A binder for this DUF523 domain-containing protein faced a mixed surface, where aliphatic side chains lay among charged groups and the backbone of a strand. Covering the nonpolar parts releases water favorably, but any polar group buried along with them needs a new partner.

The target sequence was: MKKDTLVISACLAGSCCRYDGSSAPLSCLNELAEVFELIALCPEQLGGLPSPRPCAELVAGRVLTKDGSDLTEAFLKGARTSLSLARAQGCRAALLMERSPSCGSTCVYDGTFSGTLVEGEGIFASLLREQGFSLYTPKTIDALMKASTALCGSGPR

The starting design, a helical minibinder of 77 residues, was: NPVEESLEELRRLKRQFEENYRKNGPLRASYSLQNLLYTRFPDLAEKFGAARDLREAREKGPEAFDELFEKYARGLQ

The two are predicted to dock like this:
């Protein structure tokens, strides 16, 4: 039986691609892989950024490090590349890491480098939402699993 | 030379994959490799269909991963 494809932040699938070199593997990764064909992508690495790398936050539409380095073009390159790959695989939904300036879909850090969160979206999450993707986080996996027959499986050919 | 540099990068990815496979199993290792193939060898990963190749390798068993790395090595030459 053909599984619906799902974008997943590569760190949630166990890749050590976060800014600090860590991963954040989901305990339910096996269960997700039984339901979905997972397309594991890290937009920041696809944009040419290493892991580890300096921490960055969204500041007035730019992605900046605390020292003021501007990573916006790398983030945009990575987001566009990731979208192209997601589309080539027929993905219509994404399970994204929280708070990330790329993948955050409900909240992001506010650009003060103080650990303060605000409502907002990262660069990749925003692009995906503009393109009609349904976005999920680790906190909404139950909703993703419930929707799997209605959202990802109903796409055109 | 650029071909040899690419082959050395592929060998590094293979070593990383083998360690990850031992530590975390084929599922996590293959998703990490999927991301790295798209990042490091985007033209070949799209040409060959890295996501599909890795899914099929998981279904077939460990020798299929060796065949996948040999396929990429041939594609770089």
């Amino acid at each position: 039986m053909k599984k619906d494809t799902l974008v997943i932040s590569a760190c949630l699938a166990g890749s050590c691609c976060r800014y600090d070199g860590s991963s954040a593997p989901l305990s339910c990764l096996n269960e997700l892989a039984e339901v979905f064909e997972l397309i594991a992508l890290c937009p920041e690495q696809l944009g040419g950024l290493p892991s580890p790398r300096p921490c960055a936050e969204l500041v007035a539409g730019r992605v900046l490090t605390k020292d003021g380095s501007d990573l916006t073009e790398a983030f945009l390159k990575g987001a566009r590349t990731s979208l192209s790959l997601a589309r080539a695989q027929g993905c219509r939904a994404a399970l994204l890491m929280e708070r990330s300036p790329s993948c955050g879909s409900t909240c992001v850090y506010d650009g003060t480098f103080s650990g303060t969160l605000v409502e907002g979206e990262g660069i990749f999450a925003s692009l995906l939402r503009e393109q009609g993707f349904s976005l999920y986080t680790p906190k909404t996996i139950d909703a993703l699993m419930k929707a799997s027959t209605a959202l990802c499986g109903s796409g055109p050919r | 030379n650029p071909v040899e540099e690419s082959l050395e990068e592929l060998r590094r990815l293979k070593r990383q994959f083998e360690e990850n496979y031992r530590k975390n199993g084929p599922l996590r290792a293959s998703y990490s490799l999927q991301n790295l193939l798209y990042t490091r060898f985007p033209d070949l990963a799209e040409k060959f269909g890295a996501a599909r190749d890795l899914r099929e390798a998981r279904e077939k068993g460990p020798e299929a991963f060796d065949e996948l790395f040999e396929k990429y090595a041939r594609g770089l030459q």

Every structure and every effect on binding described here came from computation, and none was measured. Each candidate was made from the baseline, the best design up to that point, and compared with it.

The first candidate combined R28S, Y31I and Q34I in the binder's second helix, and predicted affinity fell sharply. R28 had rested on target P25, Y31 had nestled among target A13, L29, L38 and A40, and Q34 had hydrogen-bonded to the backbone of target A40. No reliable binding arrangement emerged, so the loss could not be traced to any one contact.

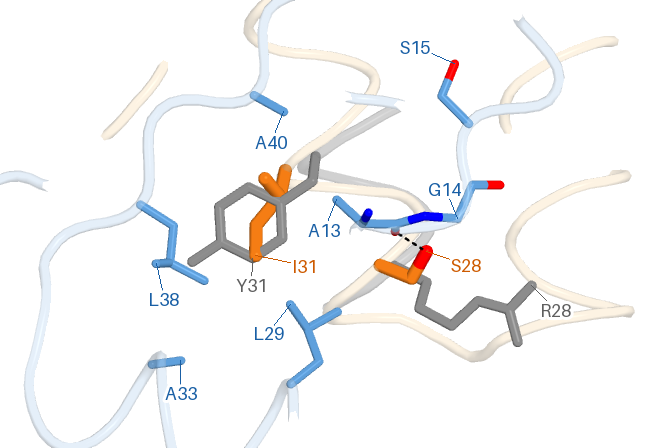
Y31I and R28S near target A13, L29, L38 and A40, with old side chains gray, new ones orange and target residues blue. The close-ups each come from a single predicted structure, whose polar contacts are dashed; some don't hold up in repeat predictions, and the text doesn't count them.

S32N, in the same helix, left predicted affinity essentially unchanged. Asparagine kept serine's contact with target S15 and added a hydrogen bond to it, which may only have compensated for lost bonds to water. Serine was retained.

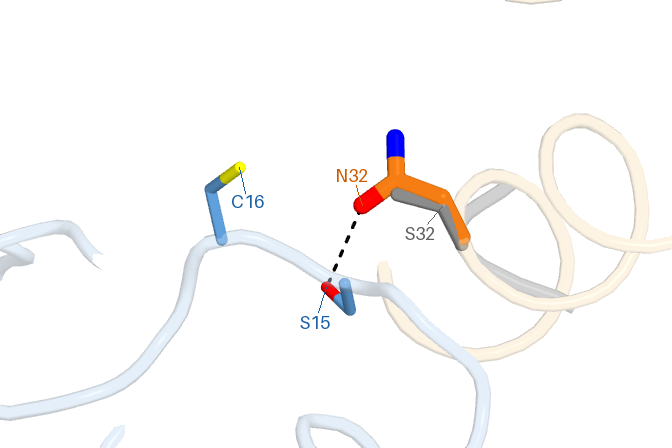
S32N beside target S15 and C16.

Together, R28T, E46D and R55K made a poorer predicted binder. Position 28 shifted from target P25 to G14, and position 46, in the third helix, left target L85 and only grazed A88. In the fourth helix, lysine still touched target E37 but lacked arginine's salt bridge and lay near the like charge of target K3. Any of these changes could have contributed.

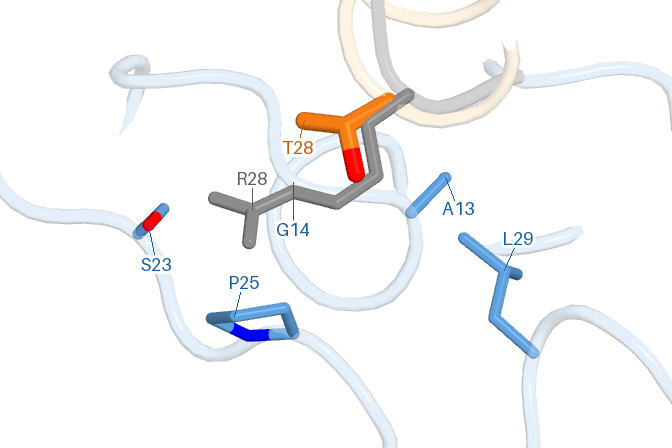
R28T near target G14 and P25.

With N35E, Y38L and T39M in the second helix, predicted affinity fell steeply. N35 had touched target A10 and hydrogen-bonded to target Q45 and the C42 backbone, while Y38 had leaned on target L85 and T39 had made only marginal contact. The candidate could not be placed with confidence, leaving its new contacts unknown.

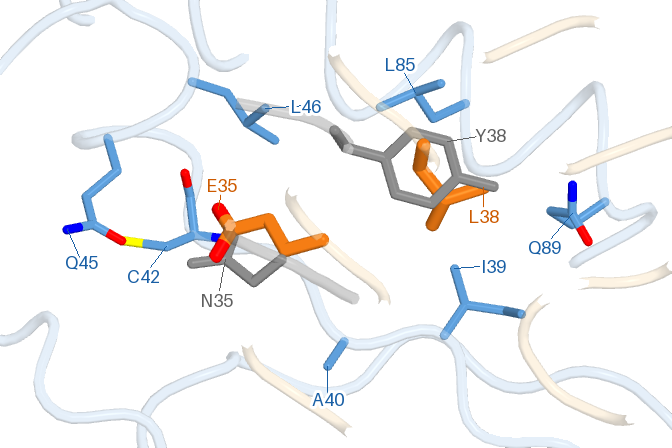
N35E and Y38L with target C42, Q45 and L85.

E46I gave a better predicted binder and became the baseline. Both side chains lay against target L85, so the gain plausibly came from giving that leucine a nonpolar neighbor in place of a carboxylate, which is costly to remove from water.

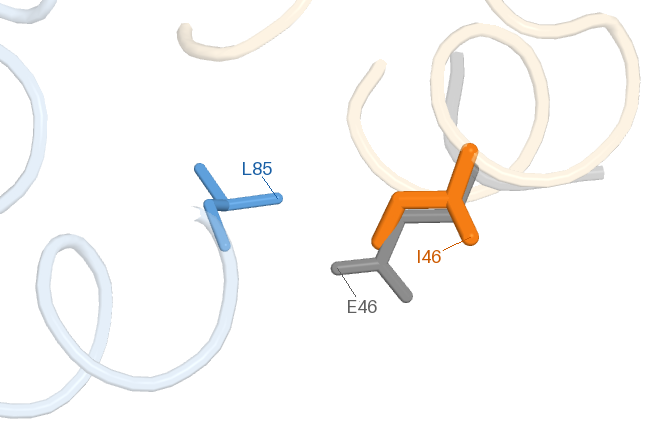
E46I beside target L85.

The candidate carrying L27R, Q34N and L36F was a much poorer predicted binder. L27 had lain against target L29, N30 and A33, Q34 had bonded to the backbone of target L38 and A40, and L36 had brushed target Q45. A charge at 27 or a shorter amide at 34 might have disrupted the fit, but there was no dependable model of the complex to show it.

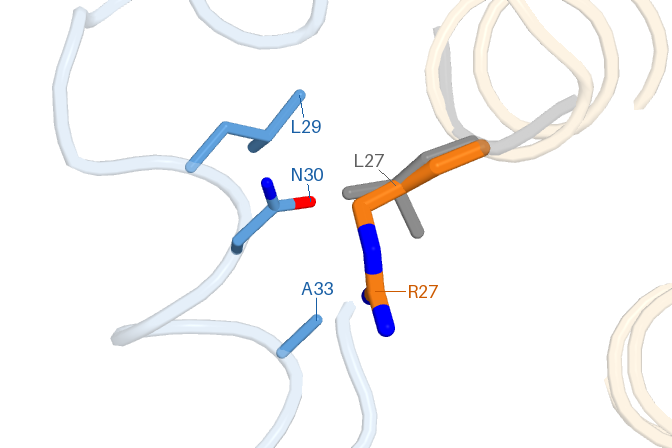
L27R, overlaid on the earlier design's pose, near target L29, N30 and A33.

R55I alone sent predicted affinity sharply down. Isoleucine still touched target E37 but could not form the salt bridge, and binder R52 now lay close to the like charge of target K2. Charge pairing therefore seemed to matter more here than simple contact.

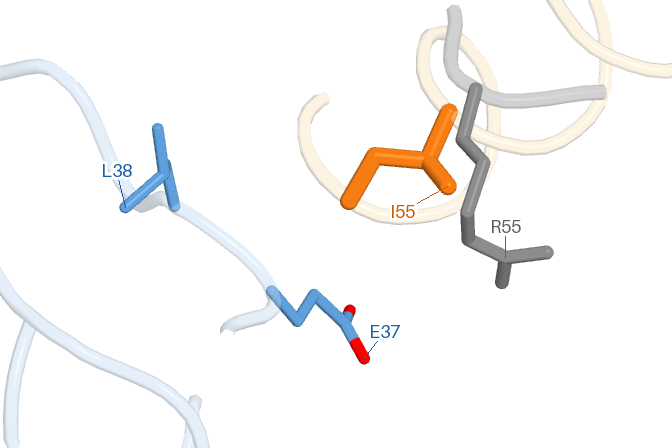
R55I beside target E37 and L38.

When E8A, L36Q and A50F were introduced together, predicted affinity rose greatly, and all three entered the baseline. Glutamine at 36 hydrogen-bonded to target Q45, which leucine had hardly reached. Binder Y38 also gained contact with target I39, while I46 lost its contact with target L85. Neither position 8 in the first helix nor position 50 in the fourth touched the target steadily, before or after. The new amide pairing offered one explanation, but effects on the binder's own fold could not be excluded.

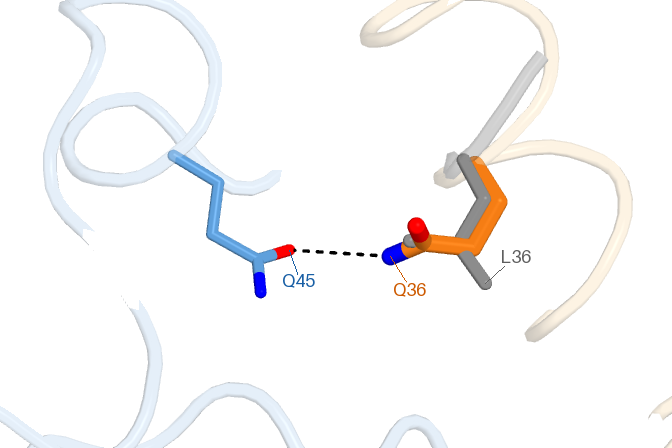
L36Q beside target Q45.

G49N, in the loop before the fourth helix, raised predicted affinity and was carried forward. Glycine had made no steady contact, and asparagine only grazed target Q89. So faint a contact did not readily explain the gain.

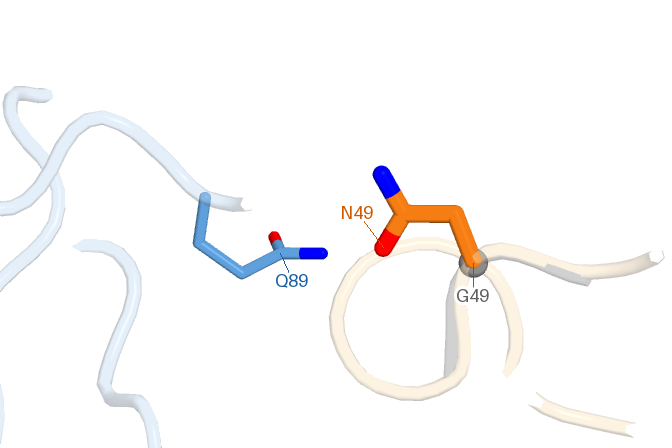
G49N near target Q89.

At the same position, N49T made no appreciable difference to predicted affinity. Threonine skimmed target Q89 just as asparagine had, suggesting that either small polar residue could serve. The baseline kept N49.

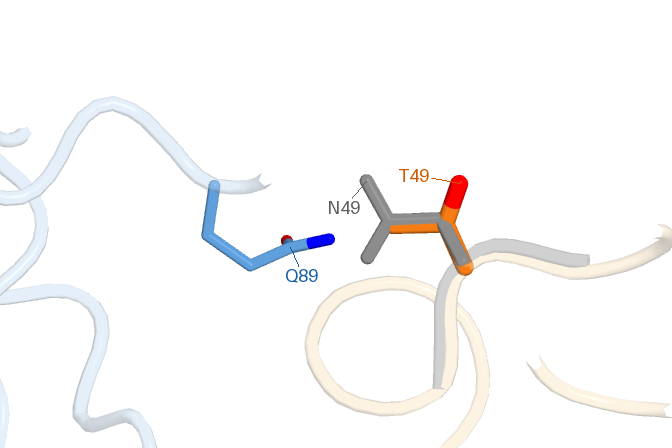
N49T near target Q89.

A51Y, in the fourth helix, produced a far poorer predicted binder. Alanine had sat against target E37, whereas tyrosine reached target I39 and Q89 and bonded to the A40 backbone. Meanwhile, binder Q34 lost its backbone hydrogen bonds and Q36 lost its bond to target Q45. The large ring apparently won its contacts at the expense of better ones.

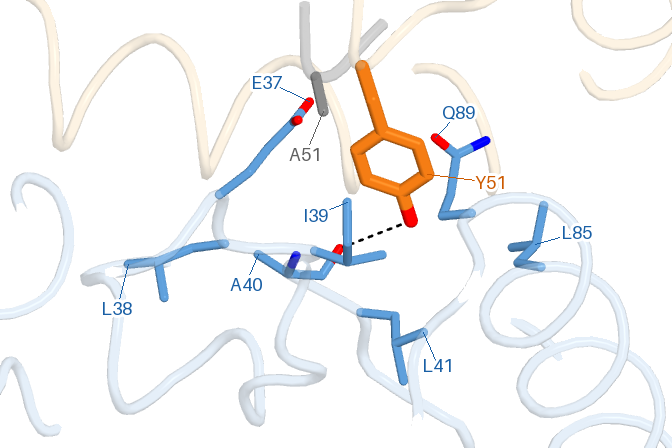
A51Y among target E37, I39, A40 and Q89.

With R52I, predicted affinity held about level, and the baseline stayed as it was. Both side chains had only glancing contact with target E37, and a new hydrogen bond from binder N49 to target Q89 brought no evident benefit. Unlike R55, this arginine appeared dispensable.

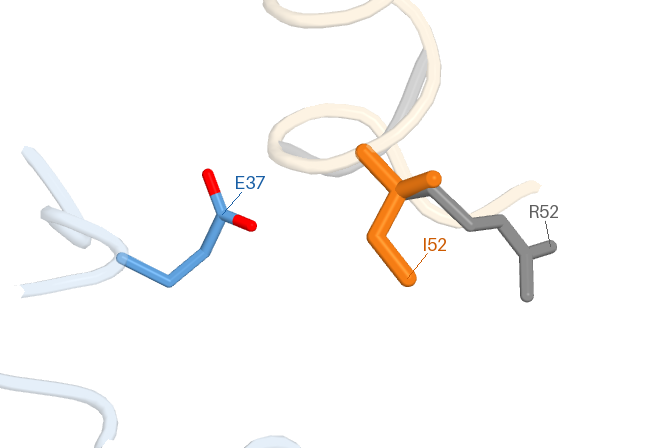
R52I near target E37.

Combining R28T, N35F and R55Y lowered predicted affinity greatly. Threonine again traded target P25 for G14. Phenylalanine spread over target A10, C17, L41, C42 and Q45 without asparagine's hydrogen bonds, and tyrosine met target K3 instead of pairing with E37. Binder Y31 also lost target L29, and Q36 and T39 lost their hold on target Q45. Added aromatic surface seemed a poor substitute for the polar pairings.

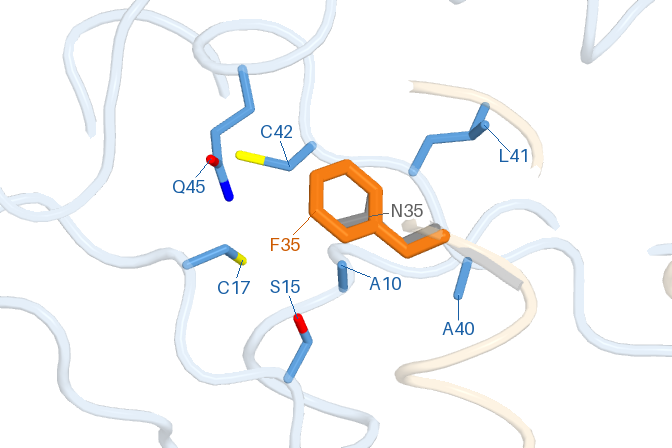
N35F among target A10, C17, L41, C42 and Q45.

A51H was a much poorer predicted binder than the baseline. Histidine kept alanine's contact with target E37, reached I39 and Q89, and hydrogen-bonded to E37 and Q89, so the contacts alone did not explain the loss. Taken with the tyrosine result, it suggested that bulk was unwelcome at 51.

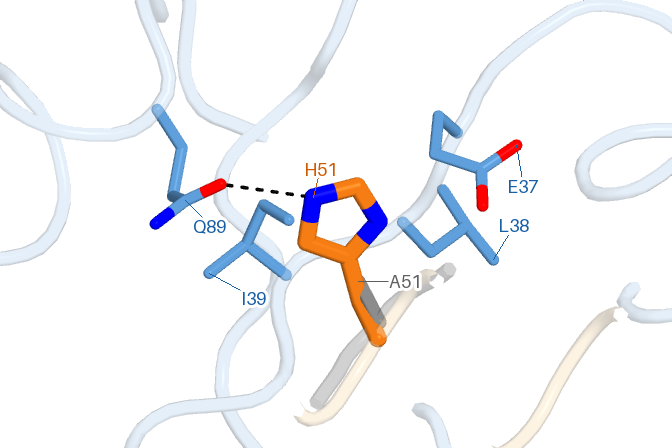
A51H among target E37, I39 and Q89.

On its own, N35F caused a steep fall in predicted affinity. The ring touched target A10, S15, C17, C42 and Q45, but the hydrogen bonds to Q45 and the C42 backbone vanished. Binder Q36 and T39 again lost their interactions with target Q45. This replacement was thus damaging by itself, probably because it covered polar groups without satisfying them.

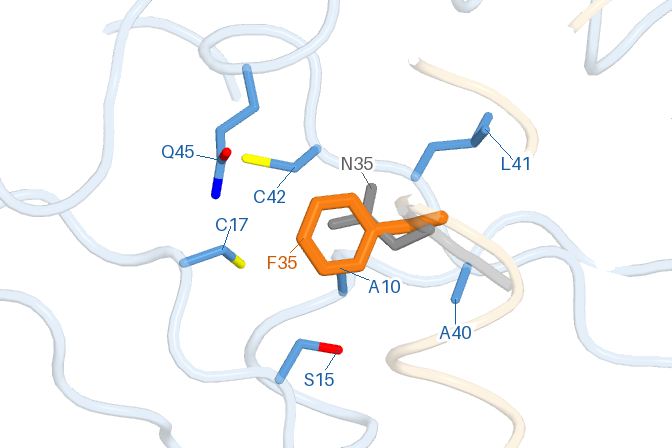
N35F among target A10, S15, C17, C42 and Q45.

For the candidate with R28Y, Q36F and R52N, predicted affinity fell. Tyrosine kept target P25, added A13 and L29, and bonded to the backbone of target L26. Phenylalanine gave up the hydrogen bond to target Q45 for faint contacts, while position 52 stayed peripheral. The lost bond was a plausible cause, though it was not isolated.

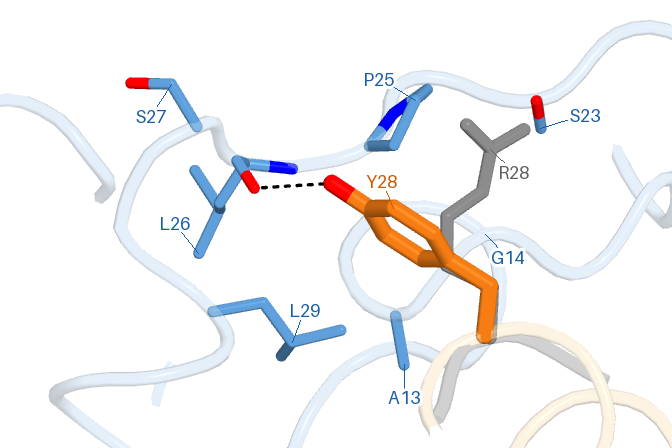
R28Y near target A13, P25, L26 and L29.

Y38M yielded a far poorer predicted binder. Tyrosine had spanned target I39, L41 and L85, whereas methionine held only L85. Binder Q34 also lost its bond to target L38, and Q36 its bond to target Q45. A broad, rigid ring seemed to cover this nonpolar patch better than a flexible chain.

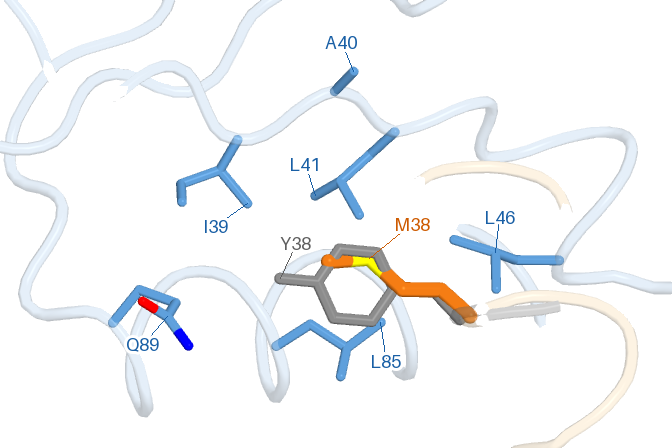
Y38M among target I39, L41 and L85.

R28K, in the second helix, was neither a better nor a poorer predicted binder. Lysine rested on target P25 as arginine had, suggesting that either long, basic side chain could supply this contact. Arginine remained in the baseline.

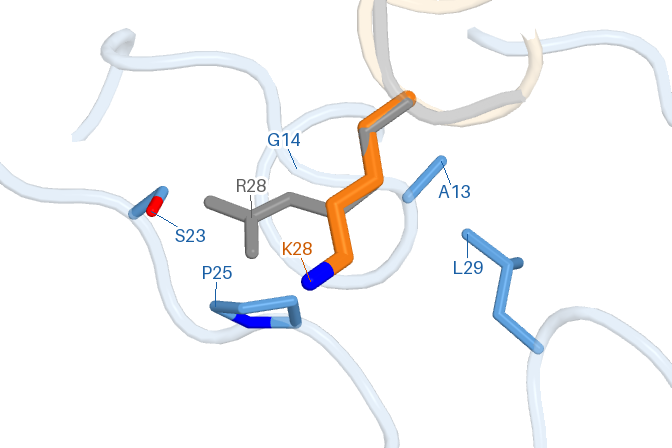
R28K near target P25.

Q34M led to a fall in predicted affinity. Methionine lay against target I39 and A40 but could not reproduce the amide's hydrogen bonds to the L38 and A40 backbone, the likeliest source of the loss. Binder Q36 and T39 also lost their interactions with target Q45, and A51 its contact with target E37.

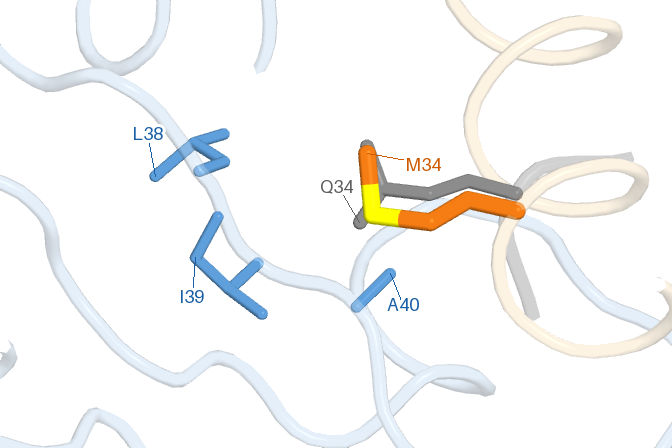
Q34M beside target L38, I39 and A40.

The best design overall carried E8A, L36Q, E46I, G49N and A50F. It was a far better predicted binder than the starting design, and its interface was modelled with confidence.

Its sequence was: NPVEESLAELRRLKRQFEENYRKNGPLRASYSLQNQLYTRFPDLAIKFNFARDLREAREKGPEAFDELFEKYARGLQ

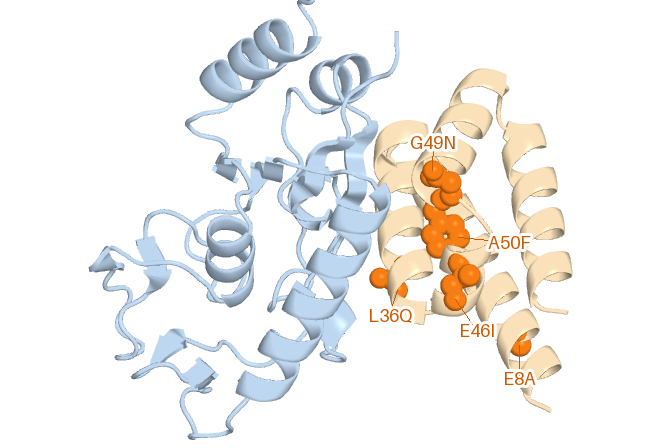
The whole final complex, with the target pale blue, the binder pale orange and the side chains that differ from the start as orange spheres.

The predictions favored an interface carried by the binder's second helix, with amides at its center: Q34 for the backbone of target L38 and A40, N35 for target Q45 and the C42 backbone, and probably Q36 for Q45 as well. Nonpolar contacts flanked them. The ring of binder Y38 covered target I39, L41 and L85, while binder L27 and Y31 gathered around target L29, although neither of those two was tested alone. In the fourth helix, the predictions favored arginine at 55 to pair with target E37 and a small residue at 51. At the margins, they preferred isoleucine to glutamate at 46 and a small polar residue to glycine at 49, with some latitude at 28, 32 and 52. They argued against rings at 35 or 51, a flexible chain at 38, and trading the central hydrogen bonds or the salt bridge for more nonpolar contact.